The binder, an antibody Fv, covers a patch of loops, short helices and strand edges on an M10 family metallopeptidase C-terminal domain-containing protein from Proteus mirabilis. All structures and binding effects here are computed rather than measured, so they may be mistaken.

Target: AGEGDDEIYLGTGTHHVTGGQGNDTFKFFCYDGIESNSSIYDFEKKSDKLIILNRDYKEIDVLKLKPVDKLSGNKNEISLNHDNQANKTIIEISTSHNNNKSHIHIETVGIFNYDDLFAV

Starting design: VH: QVQLVQSGAEVKKTGSSVKVSCKASGYTFNYHRMHWVRQAPGQALEWMGHFDPSDNTIKYNDKFKGRVTLTVDRSMSTAYMELSSLRSEDTAMYYCKTHRLVFVYWGQGTMVTVSS VL: DIVMTQSPDSLAVSLGERATINCKSSQSLYNSRFGRNLLTWYQQKPGQPPKLLIYWASNRASGVPDRFSGSGSGTDFTLTISSLQAEDVAVYYCQNRLDYPLTFGQGTKVEIK

Computed backbone of the complex, before any changes:
């Protein structure tokens, strides 16, 4: 593991992640069969970024995902919620027809909105 | 369904103030910045500032030299823009705007007319 | 402040012909964190609030017809309507999304010739 700018790939499973110093990129796979639950403890909103990958390692344009308050089971949705008491931001993404088949759950320490996480 | 509903048109005298409201529904107010943009008749769009309800940070366009005050009422999911020391050139349509990624929502606009 | 300059101020184009609108920024709009140019295009039809067309200089927003395309990088950007339709009569604005204040260009009015 090097100092500086890290790329961290996250697939199925439960992950507890610290990127460390530098400009870190957290890459999450999201396609049928992916079920992940990740906690990022040191996300830095001015320098770190979140990337969503399909099965072909190509970036999904998260700006085209439909923002919803709660995932509905429809494909290509994203939700963002805050837990202010726990100082957490909770992001959920689905890219399948069935939420149970492709679901990313991301918790970051800190309160972030869409503009902090994704440039528009 | 996301909706931004603004307060009604205002006619104001030079030197007074106006406060425009923007009530949001259909999404969680606290997760998205609220922007204010104005447009004088026949003129370009002008960004006035934004309020970020997630952390209470505010950005102003310095062009207005402290005449703009942005506030929110989270319990009512409502944003406010107050413009003080009104001048005739402040006659414009005032819009609130938010965006949820590529889904951009604008209020219907509030016409503010300033006369002597 | 980043100054956004559009050209031309107005443009008359025959139905089915290409319309080209330029936008120049006083400094680069490239954001190295995201690897994108933070330049946005809007369409505003008479009596309506603006509508998002293009983000990141070249990405079409959802529901925007394929005839709209954006290109360019750094300080020089272009919006192209490949085959003008009657419903495309509007004023088009570019906006700086890189740094505050989030300034707009002066607008380009597109009309049918």
């Amino acid at each position: 593991a090097g100092e500086g700018d890290d790329e961290i790939y996250l697939g199925t499973g439960t992950h507890h992640v610290t990127g460390g110093q530098g400009n870190d990129t957290f890459k999450f796979f999201c396609y049928d069969g992916i079920e992940s639950n990740s906690s990022i403890y040191d996300f830095e909103k001015k320098s770190d970024k979140l990337i969503i990958l399909n099965r072909d390692y190509k970036e999904i344009d998260v700006l085209k995902l439909k923002p919803v308050d709660k995932l509905s089971g429809n494909k290509n949705e994203i939700s963002l919620n805050h837990d202010n008491q726990a100082n957490k931001t909770i992001i959920e993404i689905s890219t399948s027809h069935n939420n149970n088949k492709s679901h990313i759950h991301i918790e970051t320490v800190g309160i972030f909105n869409y503009d902090d996480l994704f440039a528009v | 369904q996301v909706q931004l509903v603004q307060s009604g048109a205002e006619v104001k005298k030079t030197g007074s103030s106006v406060k425009v409201s923007c009530k949001a529904s259909g999404y969680t107010f606290n997760y998205h910045r609220m922007h204010w943009v104005r447009q004088a008749p026949g003129q370009a769009l002008e960004w006035m500032g934004h309020f970020d309800p997630s952390d209470n940070t505010i950005k102003y366009n310095d062009k207005f030299k402290g005449r703009v005050t942005l506030t929110v009422d989270r319990s009512m999911s409502t944003a406010y823009m107050e413009l003080s020391s009104l001048r005739s050139e402040d006659t414009a349509m005032y819009y609130c705007k938010t965006h949820r990624l590529v889904f951009v929502y604008w209020g219907q606009g509030t016409m503010v007319t300033v006369s002597s | 402040d980043i100054v956004m300059t559009q050209s031309p101020d107005s443009l008359a184009v025959s139905l089915g012909e290409r319309a080209t609108i330029n936008c120049k920024s006083s400094q680069s709009l490239y954001n190295s964190r995201f690897g994108r140019n933070l330049l946005t295009w809007y369409q505003q039809k008479p009596g309506q609030p603006p509508k998002l067309l293009i983000y990141w200089a070249s990405n079409r927003a959802s529901g925007v017809p394929d005839r709209f395309s954006g290109s360019g990088s750094g300080t020089d950007f272009t919006l192209t309507i490949s085959s003008l339709q009657a419903e495309d009569v509007a004023v088009y604005y570019c906006q700086n999304r890189l740094d505050y204040p989030l300034t707009f260009g002066q607008g380009t009015k597109v009309e049918i010739k």

H: and L: mark the binder's heavy and light chains, each numbered sequentially; unprefixed residues are the target's. Each variant is built on and compared with the current lead, initially the starting design.

## Variant 1

L:Arg33 hydrogen-bonds to the backbone of Lys45, Asp48 and Asp116, while L:Ser62 has no steady contact. Is swapping L:arginine 33 to lysine and L:serine 62 to glycine likely to gain or lose affinity?

Likely neither. Lysine keeps the Lys45 and Asp48 bonds, which apparently suffice, and glycine adds no contact. The lead stays.

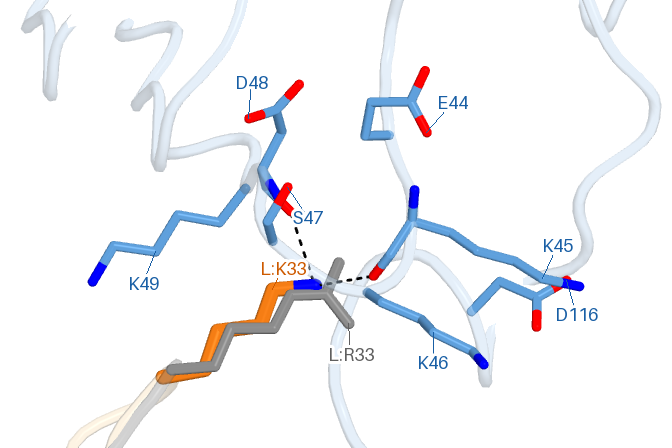
L:arginine 33 to lysine beside Lys45, Asp48 and Asp116, with the old side chain gray, the new orange and the target blue. Dashes in these pictures mark polar contacts in a single prediction; the text follows the consensus of the predictions, so the two can differ.

## Variant 2

H:Arg33 forms salt bridges with Asp115 and Asp116; H:Ser54 grazes His82, Ile111 and Asn113. Would I regret ordering H:arginine 33 to asparagine with H:serine 54 to leuc­ine?

Probably; predicted binding worsens. Leucine packs against those neighbours and Phe112, but asparagine only hydrogen-bonds to Asp115. Losing charge beside the acidic pair may outweigh the packing.

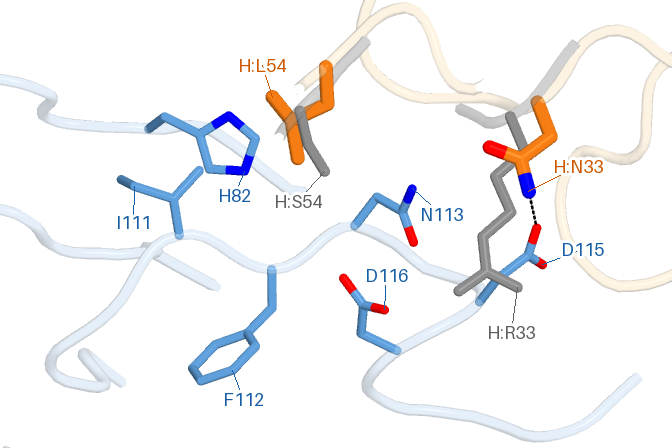
H:serine 54 to leucine and H:arginine 33 to asparagine near His82, Ile111, Asp115 and Asp116.

## Variant 3

H:Arg100 pairs with Asp69, and L:Phe34 rests on Leu117, Phe118 and Ala119. How do H:arginine 100 to glutamate and L:phenylalanine 34 to methionine affect recognition?

Predicted recognition suffers badly, and no reliable complex emerges. Glutamate could repel Asp69, though either swap may be responsible.

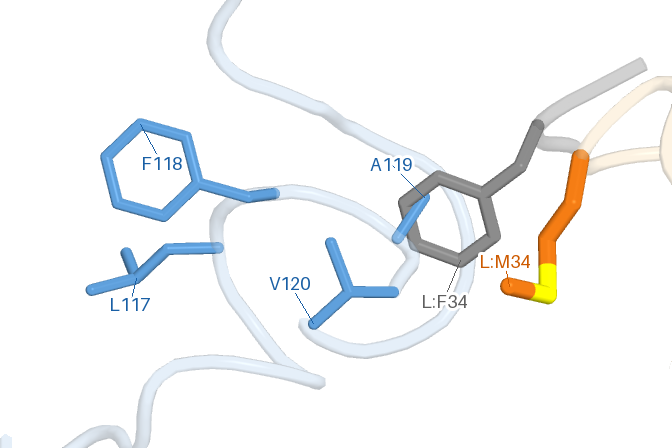
L:phenylalanine 34 to methionine beside Leu117, Phe118 and Ala119.

## Variant 4

Framework residue L:Tyr55 hydrogen-bonds to Asp61 and touches Leu63. Should L:tyrosine 55 to phenylalanine be avoided?

Not necessarily; it is predicted to be neutral. The ring still meets Leu63, so the hydroxyl seems dispensable. The lead stays.

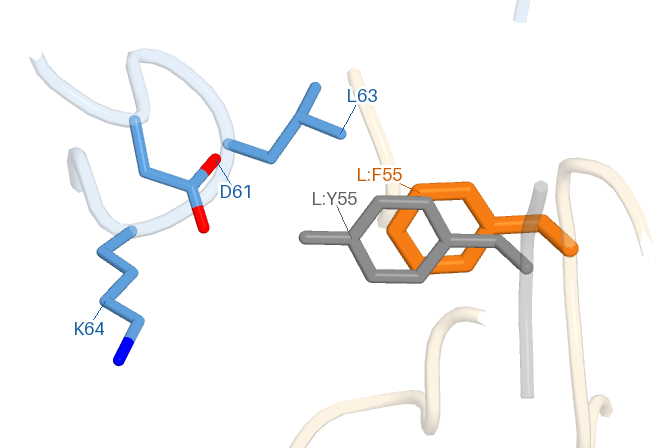
L:tyrosine 55 to phenylalanine beside Asp61 and Leu63.

## Variant 5

H:Tyr31 lies along strand residues Leu80, Asn81 and His82, and H:Val102 touches Leu63. Will H:tyrosine 31 to asparagine with H:valine 102 to proline gain or lose affinity?

It is likely to lose a great deal, and its placement becomes uncertain. Removing the ring or constraining the loop with proline could each be the cause.

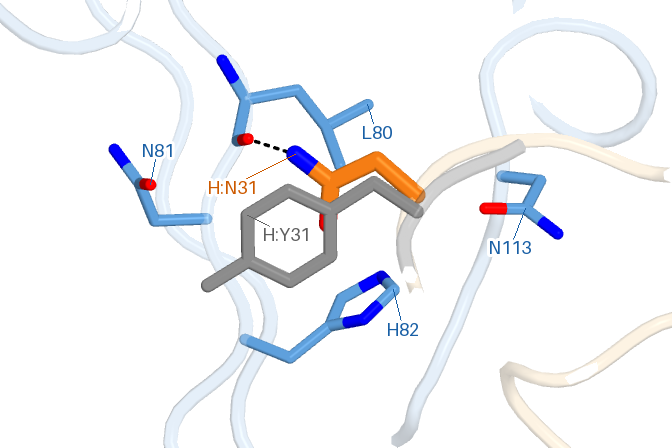
H:tyrosine 31 to asparagine beside Leu80, Asn81 and His82.

## Variant 6

H:Arg33 bridges Asp115 and Asp116, while H:Phe103 covers Lys66 and Pro67. Would I regret H:arginine 33 to lysine with H:phenylalanine 103 to tyrosine?

No, predicted binding improves, and this becomes the current lead. Lysine retains the Asp115 bridge. Tyrosine keeps its packing and adds a hydrogen bond to the Lys64 backbone, a plausible but unisolated source of the gain.

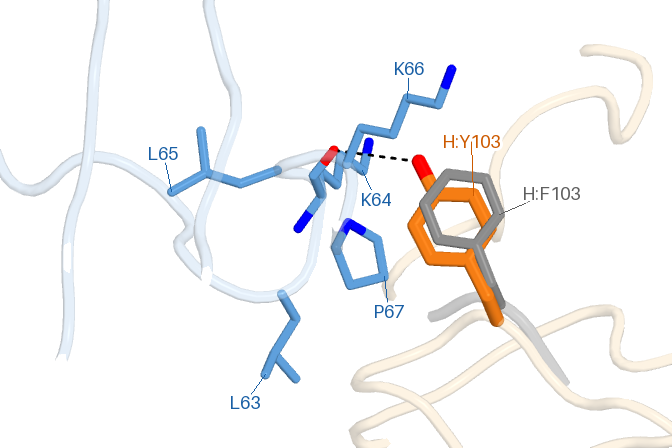
H:phenylalanine 103 to tyrosine beside Lys64, Lys66 and Pro67.

## Variant 7

H:Tyr27 brushes Asp69, and H:Leu101 sits against Leu63 and Tyr114. What do H:tyrosine 27 to arginine and H:leucine 101 to methionine do to recognition?

Modelled recognition suffers. Arginine reaches Asp69 and Asn81, and methionine adds Val62, Pro67 and Ile78. However, H:Tyr31 loses its Leu80 contact and His82 bond, perhaps offsetting those gains.

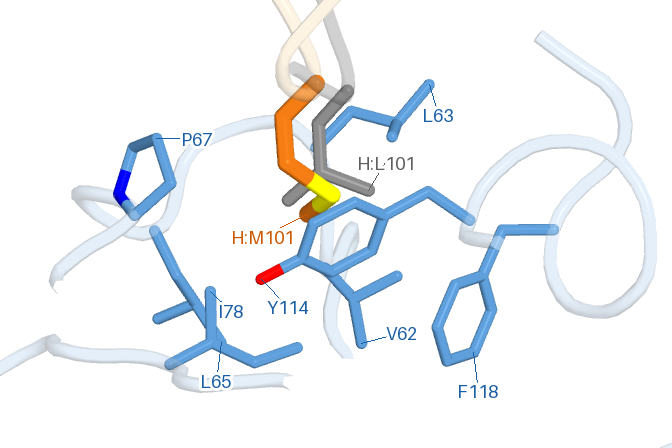
H:leucine 101 to methionine among Val62, Leu63, Pro67, Ile78 and Tyr114.

## Variant 8

H:His99 skims Val120, while L:Arg33 bonds to the backbone of Lys45, Asp48 and Asp116. Should H:histidine 99 to isoleucine with L:arginine 33 to methionine be avoided?

Yes, predicted binding drops. Isoleucine finds no steady partner. Methionine lies along the loop but cannot donate arginine's hydrogen bonds, which may explain the loss.

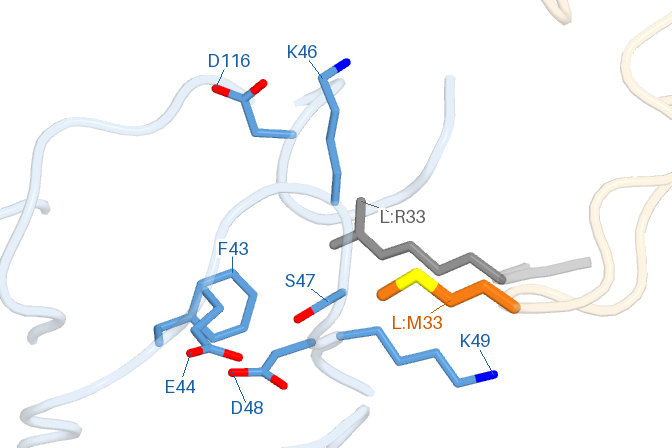
L:arginine 33 to methionine beside Lys46, Asp48 and Asp116.

## Variant 9

H:Tyr31 spans Leu80 to His82 and bonds to the His82 backbone. Is H:tyrosine 31 to arginine likely to gain or lose affinity?

Likely to lose it. Arginine touches only Asn81, suggesting that this strand suits a flat ring better than a flexible charged chain.

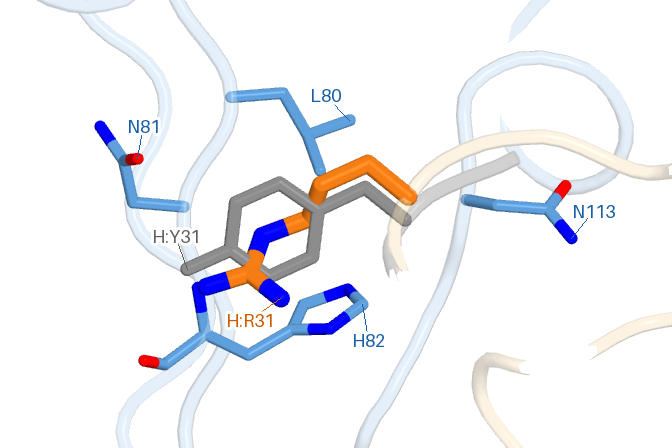
H:tyrosine 31 to arginine beside Leu80, Asn81 and His82.

## Variant 10

L:Phe34 covers Leu117, Phe118 and Ala119. Is L:phenylalanine 34 to asparagine something I'd regret ordering?

Probably; computed binding gets worse. Asparagine bonds to the Ala119 backbone but gives up the hydrophobic packing, apparently a poor exchange.

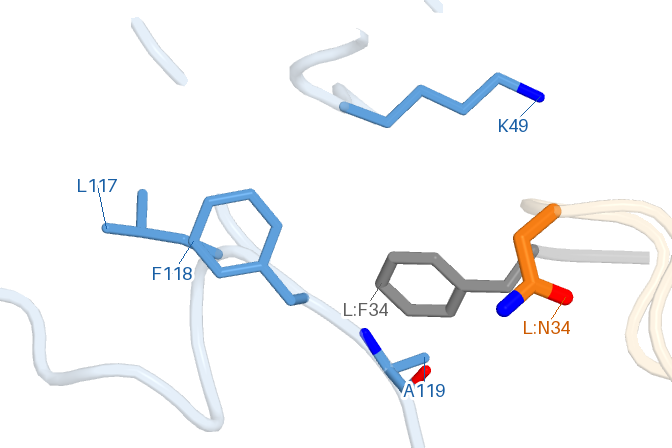
L:phenylalanine 34 to asparagine beside Leu117, Phe118 and Ala119.

## Variant 11

H:Val102 leans on Leu63. Can you help me understand how H:valine 102 to isoleucine affects recognition?

Predicted recognition is essentially the same. Isoleucine adds Lys64 packing and a backbone-to-backbone bond with Leu63, without evident benefit. The lead stays.

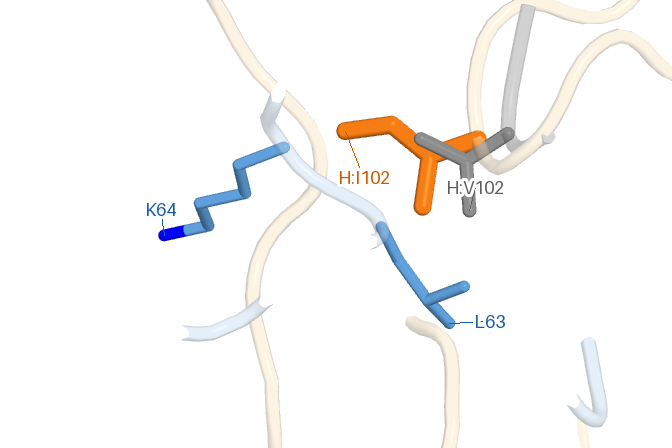
H:valine 102 to isoleucine beside Leu63 and Lys64.

## Variant 12

H:Tyr31 rests on Leu80 to His82, and L:Leu38 just reaches Ala119. Should H:tyrosine 31 to glutamate with L:leucine 38 to phenylalanine be avoided?

Yes, predicted binding drops sharply, leaving no dependable arrangement. Losing the H:Tyr31 ring is a suspect again, although phenylalanine might also crowd the interface.

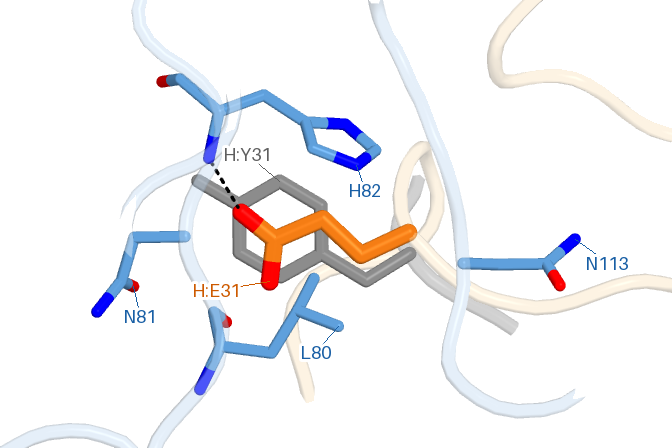
H:tyrosine 31 to glutamate beside Leu80, Asn81 and His82.

## Variant 13

H:Val102 still contacts Leu63. Will H:valine 102 to alanine gain or lose affinity?

It is likely to gain, and becomes the current lead. Alanine keeps the Leu63 contact and forms a backbone bond to it. Isoleucine makes that bond too, so the bond alone cannot explain the gain. Less bulk may let neighbours settle, since H:His99 now packs against Val120, and L:Trp56 against Asp61 and Ala119.

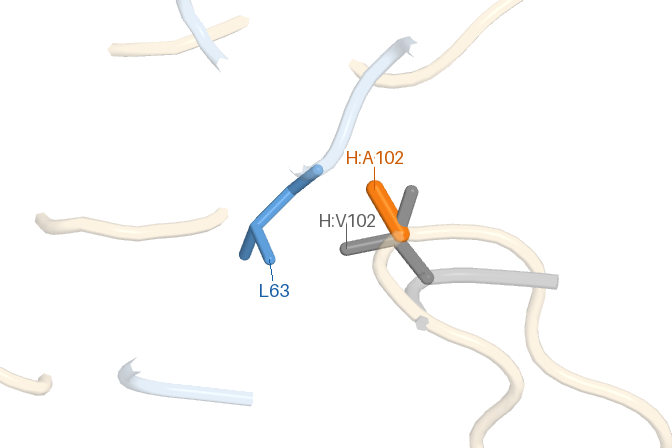
H:valine 102 to alanine beside Leu63.

## Variant 14

H:Tyr103 bonds to the Lys64 backbone, and L:Arg33 to that of Asp48 and Asp116. Would I regret H:tyrosine 103 to phenylalanine with L:arginine 33 to phenylalanine?

Probably; modelled binding weakens. Both rings pack against the target, but neither can make those hydrogen bonds, and either loss could matter.

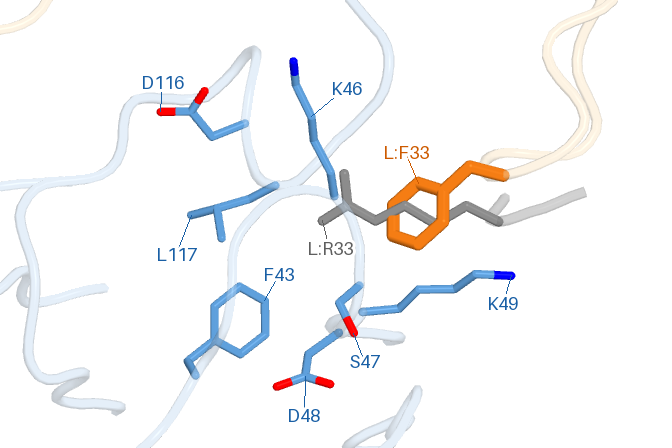
L:arginine 33 to phenylalanine beside Lys46, Asp48, Lys49 and Asp116.

## Variant 15

H:Tyr31 covers Leu80 to His82, H:His32 touches Tyr114, H:Lys33 bridges Asp115, and H:Ala102 meets Leu63. How does recognition respond to H:tyrosine 31 to histidine, H:histidine 32 to isoleucine, H:lysine 33 to histidine and H:alanine 102 to isoleucine together?

It looks essentially the same in the prediction. H:His31 keeps a ring on the strand, H:His33 hydrogen-bonds to Asn113 and Asp115, and the isoleucines preserve the Tyr114 and Leu63 contacts. Gains and losses could be cancelling. The lead stays.

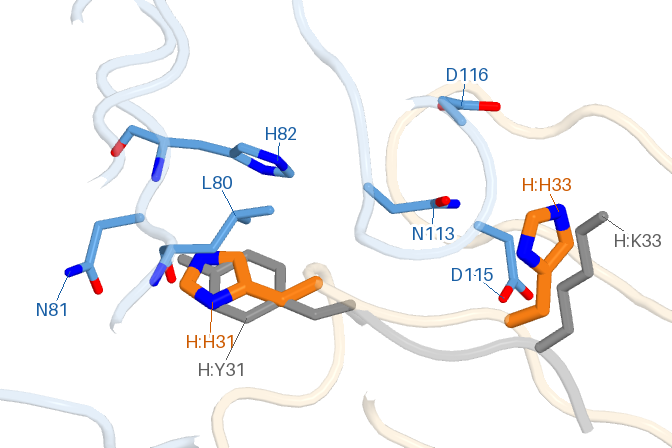
H:tyrosine 31 to histidine and H:lysine 33 to histidine near Leu80, His82, Asn113 and Asp115.

## Variant 16

H:Lys33 bridges Asp115 and H:Ala102 meets Leu63; H:Pro53 and L:Asn31 lack steady contacts. Should the combination of H:lysine 33 to arginine, H:proline 53 to leucine, H:alanine 102 to valine and L:asparagine 31 to aspartate be avoided?

No, it boosts predicted binding and becomes the current lead. Arginine regains Asp116, and valine keeps the Leu63 packing without the backbone bond. Elsewhere, H:His99 bonds to Asp115 and H:Arg100 reaches Tyr114. H:Leu53 and L:Asp31 make no steady contact, so any effect of theirs is probably indirect. No single swap can be credited.

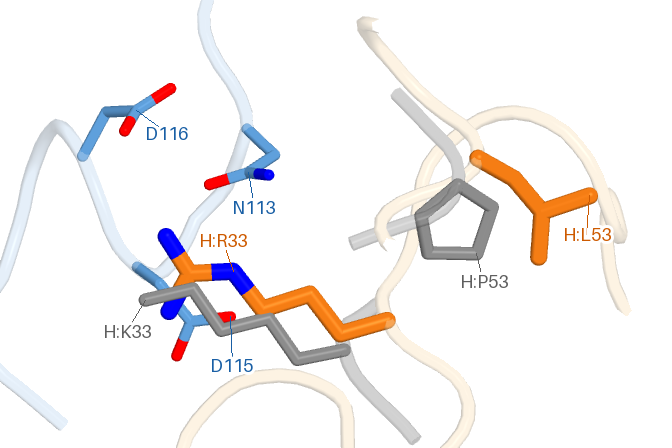
H:lysine 33 to arginine and H:proline 53 to leucine near Asn113, Asp115 and Asp116.

## What the target wants

Variant 16 is the best overall, predicted to bind far better than the start. It differs only by H:Leu53, H:Tyr103 and L:Asp31.

Final design: VH: QVQLVQSGAEVKKTGSSVKVSCKASGYTFNYHRMHWVRQAPGQALEWMGHFDLSDNTIKYNDKFKGRVTLTVDRSMSTAYMELSSLRSEDTAMYYCKTHRLVYVYWGQGTMVTVSS VL: DIVMTQSPDSLAVSLGERATINCKSSQSLYDSRFGRNLLTWYQQKPGQPPKLLIYWASNRASGVPDRFSGSGSGTDFTLTISSLQAEDVAVYYCQNRLDYPLTFGQGTKVEIK

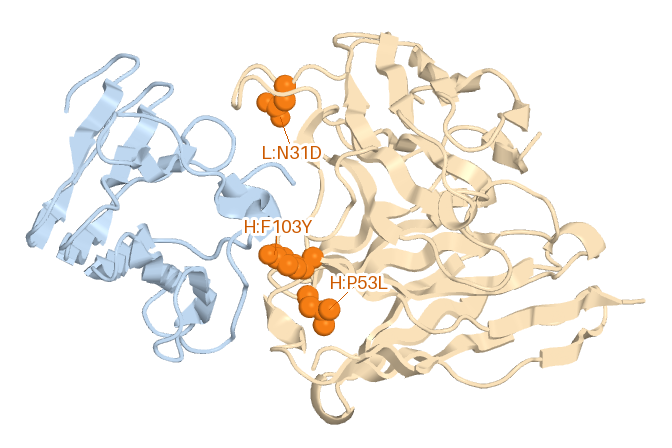
The whole final complex, with the target pale blue, the binder pale orange and the changed side chains as orange spheres.

The predictions favor rings at H:31, along Leu80 to His82, and at L:34, over Leu117 to Ala119. They favor tyrosine at H:103, covering Lys66 and Pro67 while bonding to the Lys64 backbone. Positively charged side chains suit H:33 beside Asp115 and Asp116, H:100 beside Asp69, and L:33 against the backbone around Asp48, though this evidence comes from combined swaps.

Around Leu63, they favor keeping leucine at H:101 and a modest hydrophobic residue at H:102, while the L:Tyr55 hydroxyl looks optional. They argue against trading the H:31 ring for a flexible charged chain, the L:34 ring for a small polar one, or the L:33 donor for a nonpolar group. Glutamate at H:100 and proline at H:102 are suspect, and extra contacts alone do not ensure better predicted binding.